Client: How does a binder grip a site made mostly of loops, where prolines and other nonpolar side chains lie among backbone groups that need hydrogen-bond partners? My target is a Streptomyces head-tail adaptor protein, and my binder is an 87-residue helical minibinder.

Target: MYVATTTVSVLGDTTEDEFGDETDGTTVLAADIPAALVEATRTAMEPVTGTPRIVRTHVCRLPPGTAVDESHRIKDEVTGEIYIVVAVTRNANPFLAQPLRADLKRTGRAA

Starting binder: SYEEAYERGQDLYNIVQEVKKKDPDAYNELMDEFYDDFMKVNREIFIVRGTYKPGDKEYDKKMDKLYDKHKKLYLDAKKKAEEYLNQ

Folding the sequences together gives this model.
């Protein structure tokens, strides 16, 4: 089975130079991770008017064992987009080769 | 095959959950011994399946090796889990 692919990096805290000053860089905790990153949409009902509206979320499927949590960000290396990790769902069965799921929120374009 | 590895993972999960219910300390020992190895092999299986296509010589070679590793881990972990259940 083919998985739609991009390559992502898991980003942590900002980097510091040797003097302890914060730099523009971000700590790359893991790189070159093949991932399936897709936009998921759903219709929600606006509470006052009852009018349908589109809610867009991003879902990233990552290899099992990827060290990621809600304190991290995900960078899509193909597009350059950076996402905040909102939630991580792991398969309860650790003996399966199944992806973990990261629910993402876009932070805006990096450049 | 992937289906065989999937069935092994399901079987082992069910057995390990029984160990956890009967003897949580034995469960912890079992997971301390095998968890990282399973996570490593399953991560490699996932990555190779997502990187190469079935039918590529490199895909077939890598997957055969990885499924053999998974089977060996399964048999070892299952044996120990069943020993705990029979205590």
């Amino acid at each position: 089975m083919y998985v739609a692919t991009t390559t992502v990096s898991v980003l942590g805290d900002t980097t510091e130079d040797e003097f302890g000053d914060e730099t523009d860089g971000t700590t790359v905790l893991a790189a070159d991770i093949p991932a399936a990153l897709v936009e998921a949409t759903r219709t929600a009902m606006e509470p006052v008017t009852g009018t349908p509206r589109i809610v867009r979320t991003h879902v990233c499927r990552l290899p099992p064992g990827t060290a990621v949590d809600e304190s991290h960000r995900i960078k899509d290396e193909v597009t350059g987009e950076i996402y905040i990790v909102v939630a991580v769902t792991r398969n309860a069965n650790p003996f399966l080769a199944q992806p973990l799921r990261a629910d993402l929120k876009r932070t805006g374009r990096a450049a | 095959s992937y289906e065989e590895a999937y069935e092994r993972g399901q079987d082992l999960y069910n057995i390990v959950q029984e160990v956890k219910k009967k003897d949580p300390d034995a469960y912890n020992e079992l997971m301390d011994e095998f968890y990282d190895d399973f996570m490593k092999v399953n991560r490699e299986i996932f990555i190779v399946r997502g990187t190469y296509k079935p039918g590529d010589k490199e895909y077939d070679k890598k997957m055969d090796k990885l499924y053999d590793k998974h089977k060996k881990l399964y048999l070892d972990a299952k044996k120990k889990a069943e020993e705990y259940l029979n205590q």

Consultant: It has to match both shape and polarity. Every structure and outcome here is computed, and none is confirmed by experiment.

Client: Take N42→L/F46→M/R49→V, in the binder's second helix. N42 hydrogen-bonds to the backbone of target P94 and F95, F46 covers target P63, P64 and P99, and R49 grazes target M1.

Consultant: Predicted binding is reduced. Methionine keeps the proline contacts and valine skims target Y2. Leucine stays against the loop, but its side chain cannot hydrogen-bond, a plausible cost.

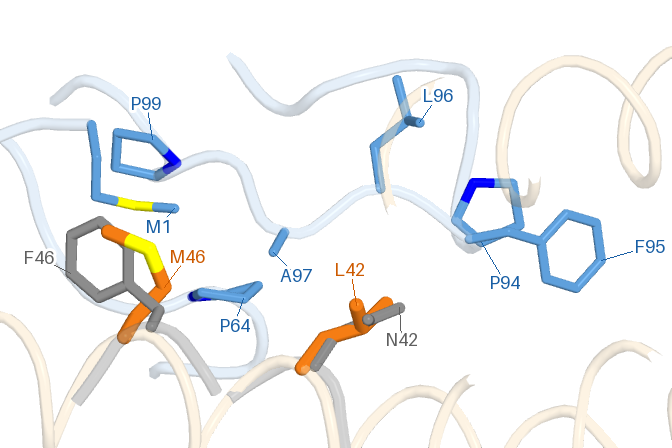
F46→M/N42→L near target P64, P94 and F95, with old side chains gray, new ones orange and target residues blue. Dashes in these pictures mark polar contacts in a single prediction; only those that persist from model to model count as bonds in the text.

Client: What about Y6→E/Q10→Y in the first helix? Both original residues touch target L96, and Q10 hydrogen-bonds to target N93.

Consultant: Predicted binding is essentially unchanged, so the starting design stays. Y10 meets L96 without the hydrogen bond, and E6 makes only glancing contact, suggesting some latitude here.

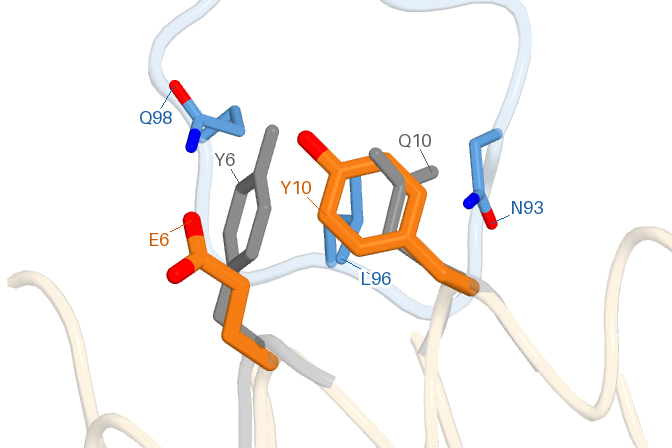
Q10→Y/Y6→E beside target N93, L96 and Q98.

Client: And A26→M/N42→E/R43→K? A26 has no stable partner, N42 bonds to the target backbone, and R43 lies against target P63 and P64, hydrogen-bonding to T66 and the P64 backbone.

Consultant: This mutant ranks worse. M26 finds no partner either, E42 touches the loop without hydrogen bonds, and K43 only brushes the prolines. Glutamate cannot donate to backbone carbonyls as asparagine can, which may contribute.

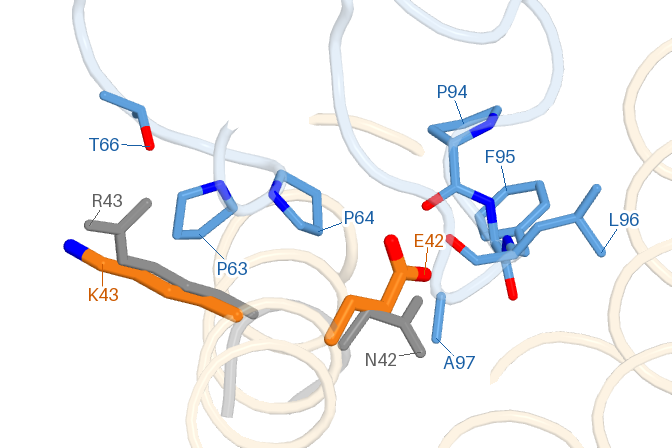
N42→E/R43→K with target P64, T66 and F95.

Client: How does Y35→M/R43→T fare? Y35 rests on target P94, while R43 bridges target P64 and T66.

Consultant: It is a far poorer predicted binder. M35 still meets P94, and T43 bonds to the backbone of target G65 instead. Binder N42 and H70 each lose a backbone bond, so the fit may shift more widely.

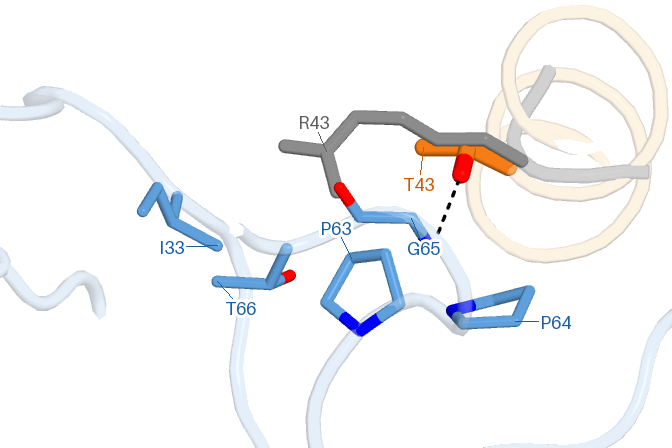
R43→T near target P63, G65 and T66.

Client: L12→V/N42→K changes two partners of target F95: L12 touches it, and N42 bonds to its backbone.

Consultant: Predicted binding is greatly reduced, with no reliable placement of the binder. Shortening one neighbor of F95 while lengthening and charging another may spoil its pocket.

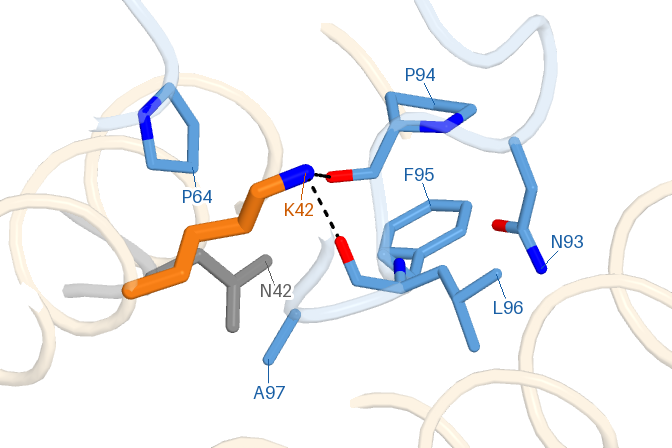
N42→K beside target P94, F95 and L96.

Client: Consider M39→E/F46→S/G50→A. M39 contacts target P64, G65 and P94, F46 covers the target prolines, and G50 grazes target V3.

Consultant: Predicted binding is improved, making this the best design so far, and all three substitutions carry forward. E39 touches G65, and S46 still meets target P63 and P64. A50 rests against target Y2 and forms a backbone-to-backbone hydrogen bond with target A4, while binder T51 gains target P34. These additions may outweigh the losses, including binder N42's bond to P94, though no substitution earns credit alone.

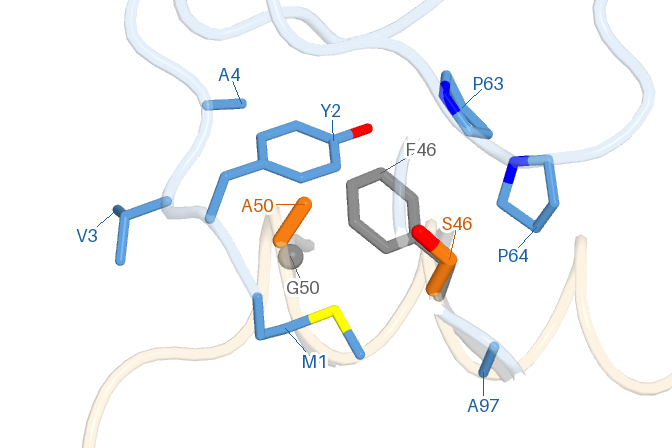
F46→S/G50→A with target Y2, A4, P63 and P64.

Client: What of L12→I/Y35→N, where the present residues touch target F95 and P94, respectively?

Consultant: It ranks far worse, and its docking is uncertain. Isoleucine branches nearer the backbone and asparagine is small and polar, so either might fit those rings poorly.

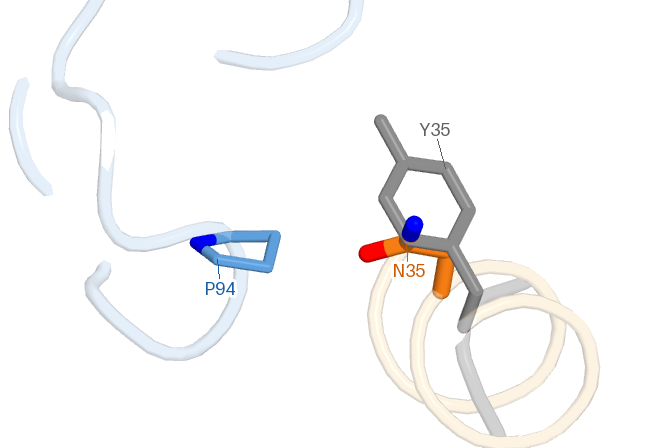
Y35→N near target P94, overlaid on the earlier design's pose.

Client: And R43→K/I47→D? R43 bonds to target P64 and T66, and I47 sits against target P34 and P63.

Consultant: The pair is predicted to destabilize the complex severely, leaving no trustworthy contacts. Lysine lacks arginine's broad array of donors, and aspartate probably suits the nonpolar prolines badly.

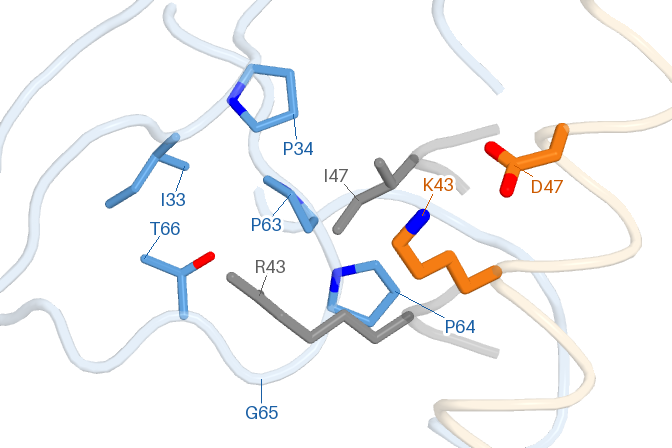
R43→K/I47→D near target P34, P63 and T66.

Client: Suppose those same contacts are offered R43→K/I47→E.

Consultant: That mutant is predicted to bind far worse. E47 reaches target P34 and P63, but K43 makes neither of arginine's hydrogen bonds. Their loss and the cost of stripping water from a carboxylate could both matter.

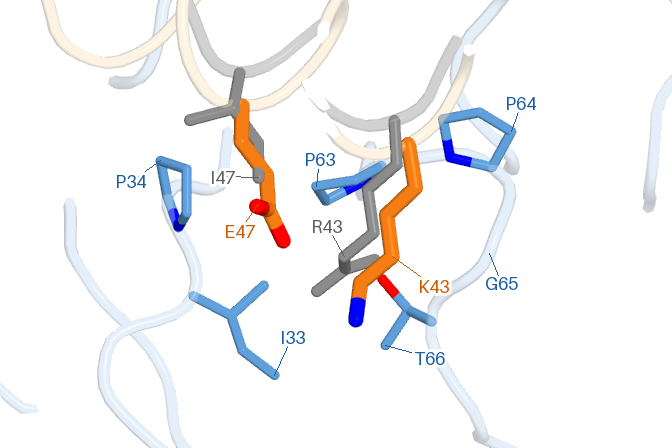
R43→K/I47→E near target P34, P63 and P64.

Client: What about Y6→L/R43→K/I47→D, which also replaces the tyrosine lying on target L96?

Consultant: Predicted binding is sharply reduced, with no dependable arrangement. Leucine evidently cannot compensate for the other two substitutions.

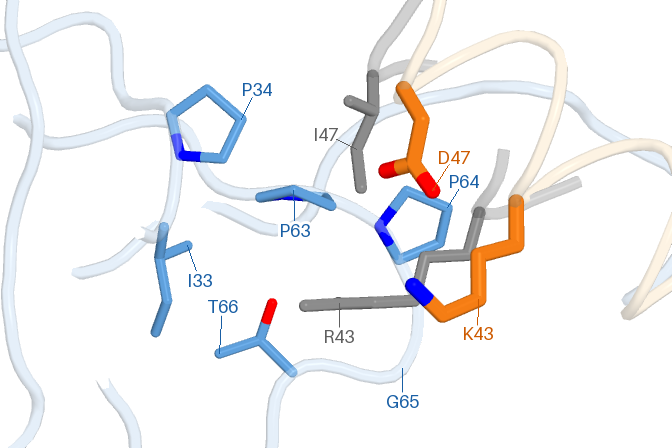
R43→K/I47→D with target P34, P64 and T66.

Client: Then L12→K/Y13→Q/T51→M? L12 touches target F95, Y13 covers target N93 and P94, and T51 meets target P34.

Consultant: It is a much poorer predicted binder whose position is unresolved. A charge beside F95 and the loss of tyrosine's ring are plausible causes.

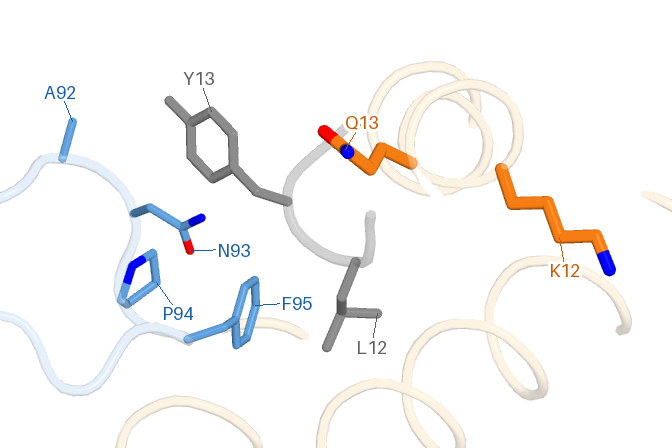
Y13→Q/L12→K near target N93, P94 and F95, overlaid on the earlier design's pose.

Client: How about R43→F/T51→F, putting rings where the binder meets target P64, T66 and P34?

Consultant: This ranks far worse, and the contacts cannot be read reliably. Phenylalanine cannot replace arginine's hydrogen bonds, and either ring might crowd the site.

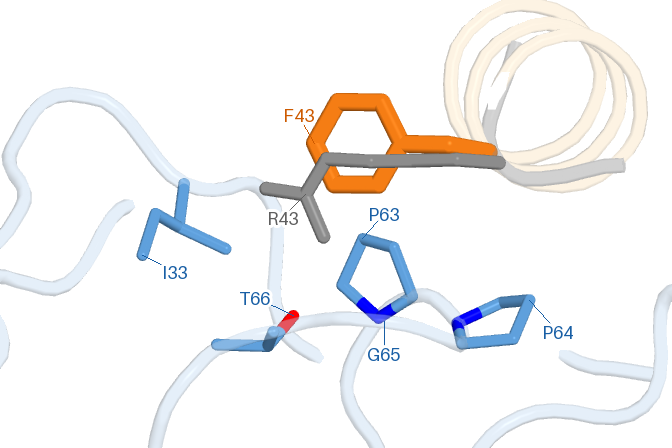
R43→F beside target P63, P64 and T66.

Client: And Y13→N/R43→W/I47→H? Y13 lies over target N93 and P94, while R43 and I47 share target P63.

Consultant: Predicted binding is greatly reduced, without a settled binding mode. Both main target loops have their partners changed, so the cause could lie at either.

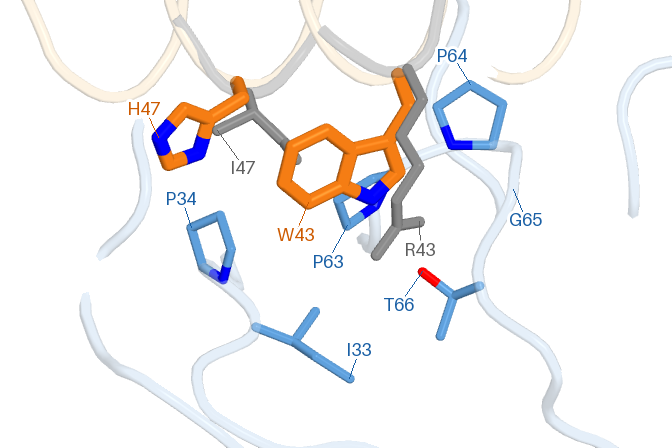
R43→W/I47→H near target P34, P63 and T66.

Client: What does R49→Y/A50→V do? R49 now rests on target M1, and A50 engages target Y2 and A4.

Consultant: It is predicted to bind worse. Y49 keeps M1, and V50 keeps the backbone bond while adding contact with target P34. The contacts do not explain the decline.

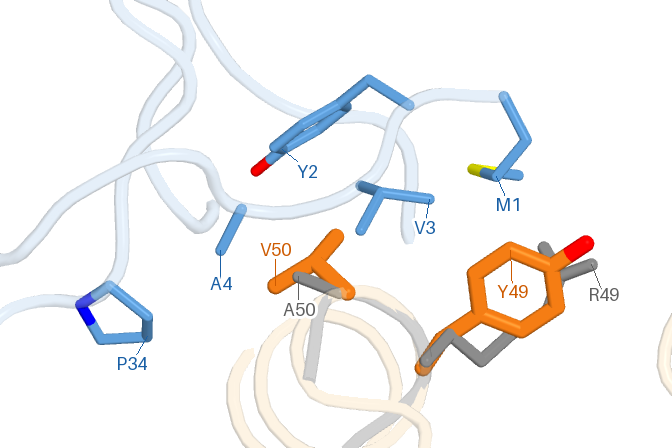
A50→V/R49→Y with target M1, Y2, A4 and P34.

Client: Consider G9→Q/M31→E/R49→W. G9's backbone bonds to target N93, M31 touches target F95, and R49 touches target M1.

Consultant: The mutant ranks far worse and cannot be placed with confidence. Glutamine may obstruct the close approach that glycine allows, and glutamate would bring charge to F95's nonpolar surroundings.

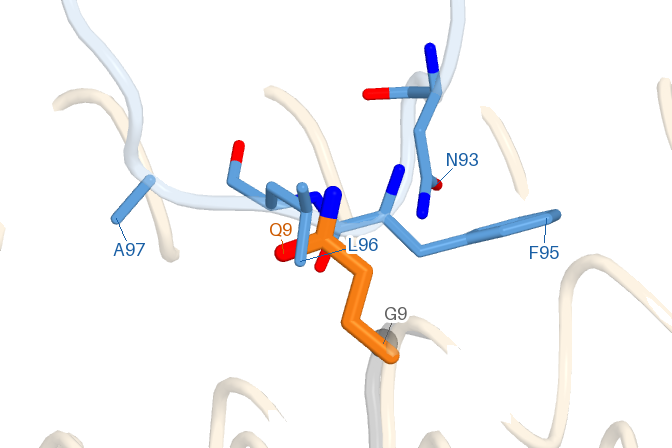
G9→Q near target N93 and F95, overlaid on the earlier design's pose.

Client: What about Y35→H/I45→L? Y35 rests on target P94, and I45 on target A97.

Consultant: It ranks better and becomes the best design so far, with both substitutions kept. H35 retains a ring against P94, while L45 only skims A97. Aromatic rings often suit proline, but tyrosine offers one too, so the gain is unexplained.

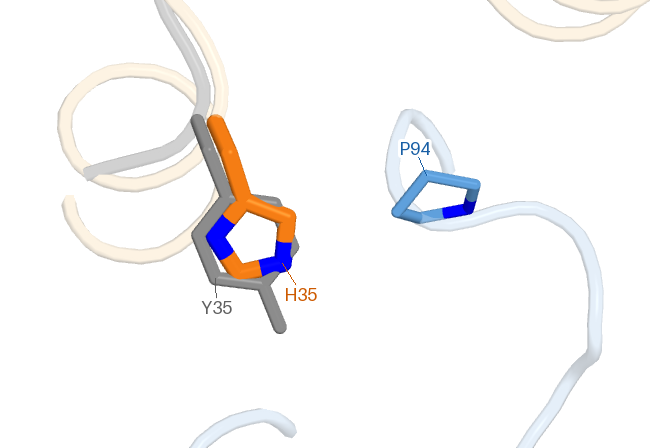
Y35→H beside target P94.

Client: And G9→Q/R43→E/T51→A? G9 bonds to target N93, R43 to target P64 and T66, and T51 contacts target P34.

Consultant: These are predicted to destabilize the complex greatly, and no credible arrangement emerges. Crowding at binder position 9 or replacing arginine's donors with an acid could be responsible.

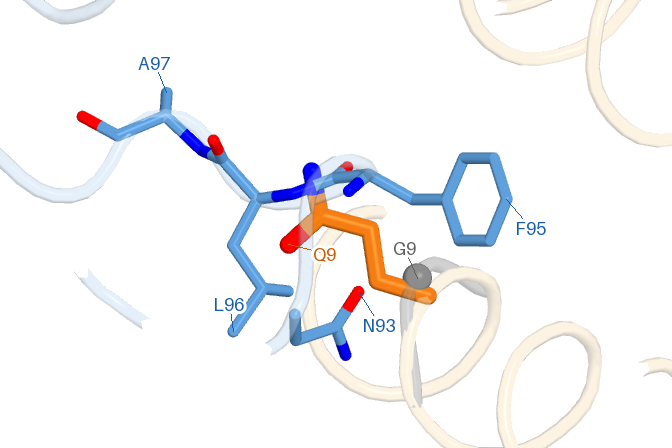
G9→Q near target N93 and L96, overlaid on the earlier design's pose.

Client: How does L12→A/Y13→N fare? L12 meets target F95, and Y13 meets target N93 and P94.

Consultant: It is a far poorer predicted binder. A12 still touches F95, but N13 keeps only N93, and binder T51 loses target P34. The smaller side chains probably cover the loop less fully.

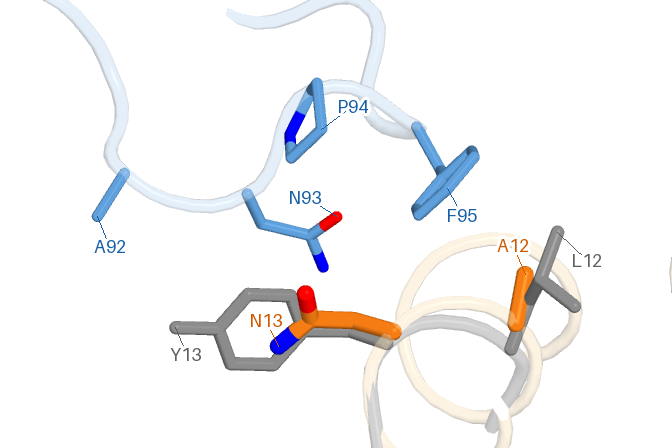
Y13→N/L12→A with target N93, P94 and F95.

Client: Which design is best overall?

Consultant: The one carrying Y35→H/M39→E/I45→L/F46→S/G50→A, which is predicted to bind far better than the start.

Final binder: SYEEAYERGQDLYNIVQEVKKKDPDAYNELMDEFHDDFEKVNRELSIVRATYKPGDKEYDKKMDKLYDKHKKLYLDAKKKAEEYLNQ

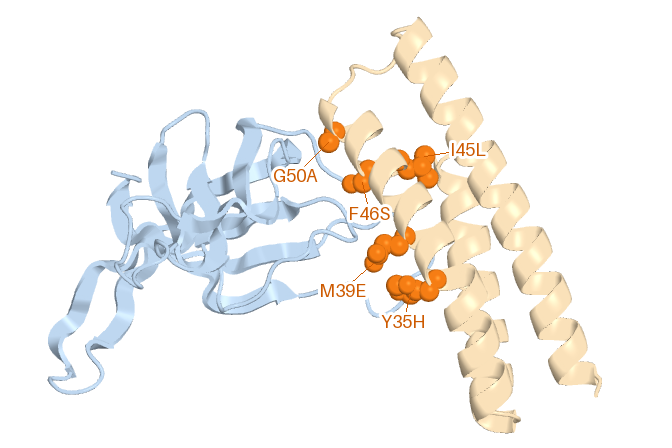
The final complex, with the target pale blue, the binder pale orange and side chains that differ from the start as orange spheres.

Client: So what does this target want from a binder?

Consultant: The predictions favor a nonpolar pocket for target F95, lined by binder L12, V16, M31 and F38, with rings at binder positions 13 and 35 against target P94. Binder N42 and H70 supply hydrogen bonds to the F95 backbone, and tiny G9 sits close to target N93.

Across the site, they favor binder R43 bonding to target P64 and T66, nonpolar I47 against target P34 and P63, and small A50 alongside the target's N-terminus. Binder position 46 need not be bulky, and positions 6 and 10 tolerate some change.

They disfavor charge in the F95 pocket, acids at binder position 47, added bulk at 9, and the replacements tried for binder L12, Y13, N42 and R43. Because the substitutions come in groups, each preference remains an inference.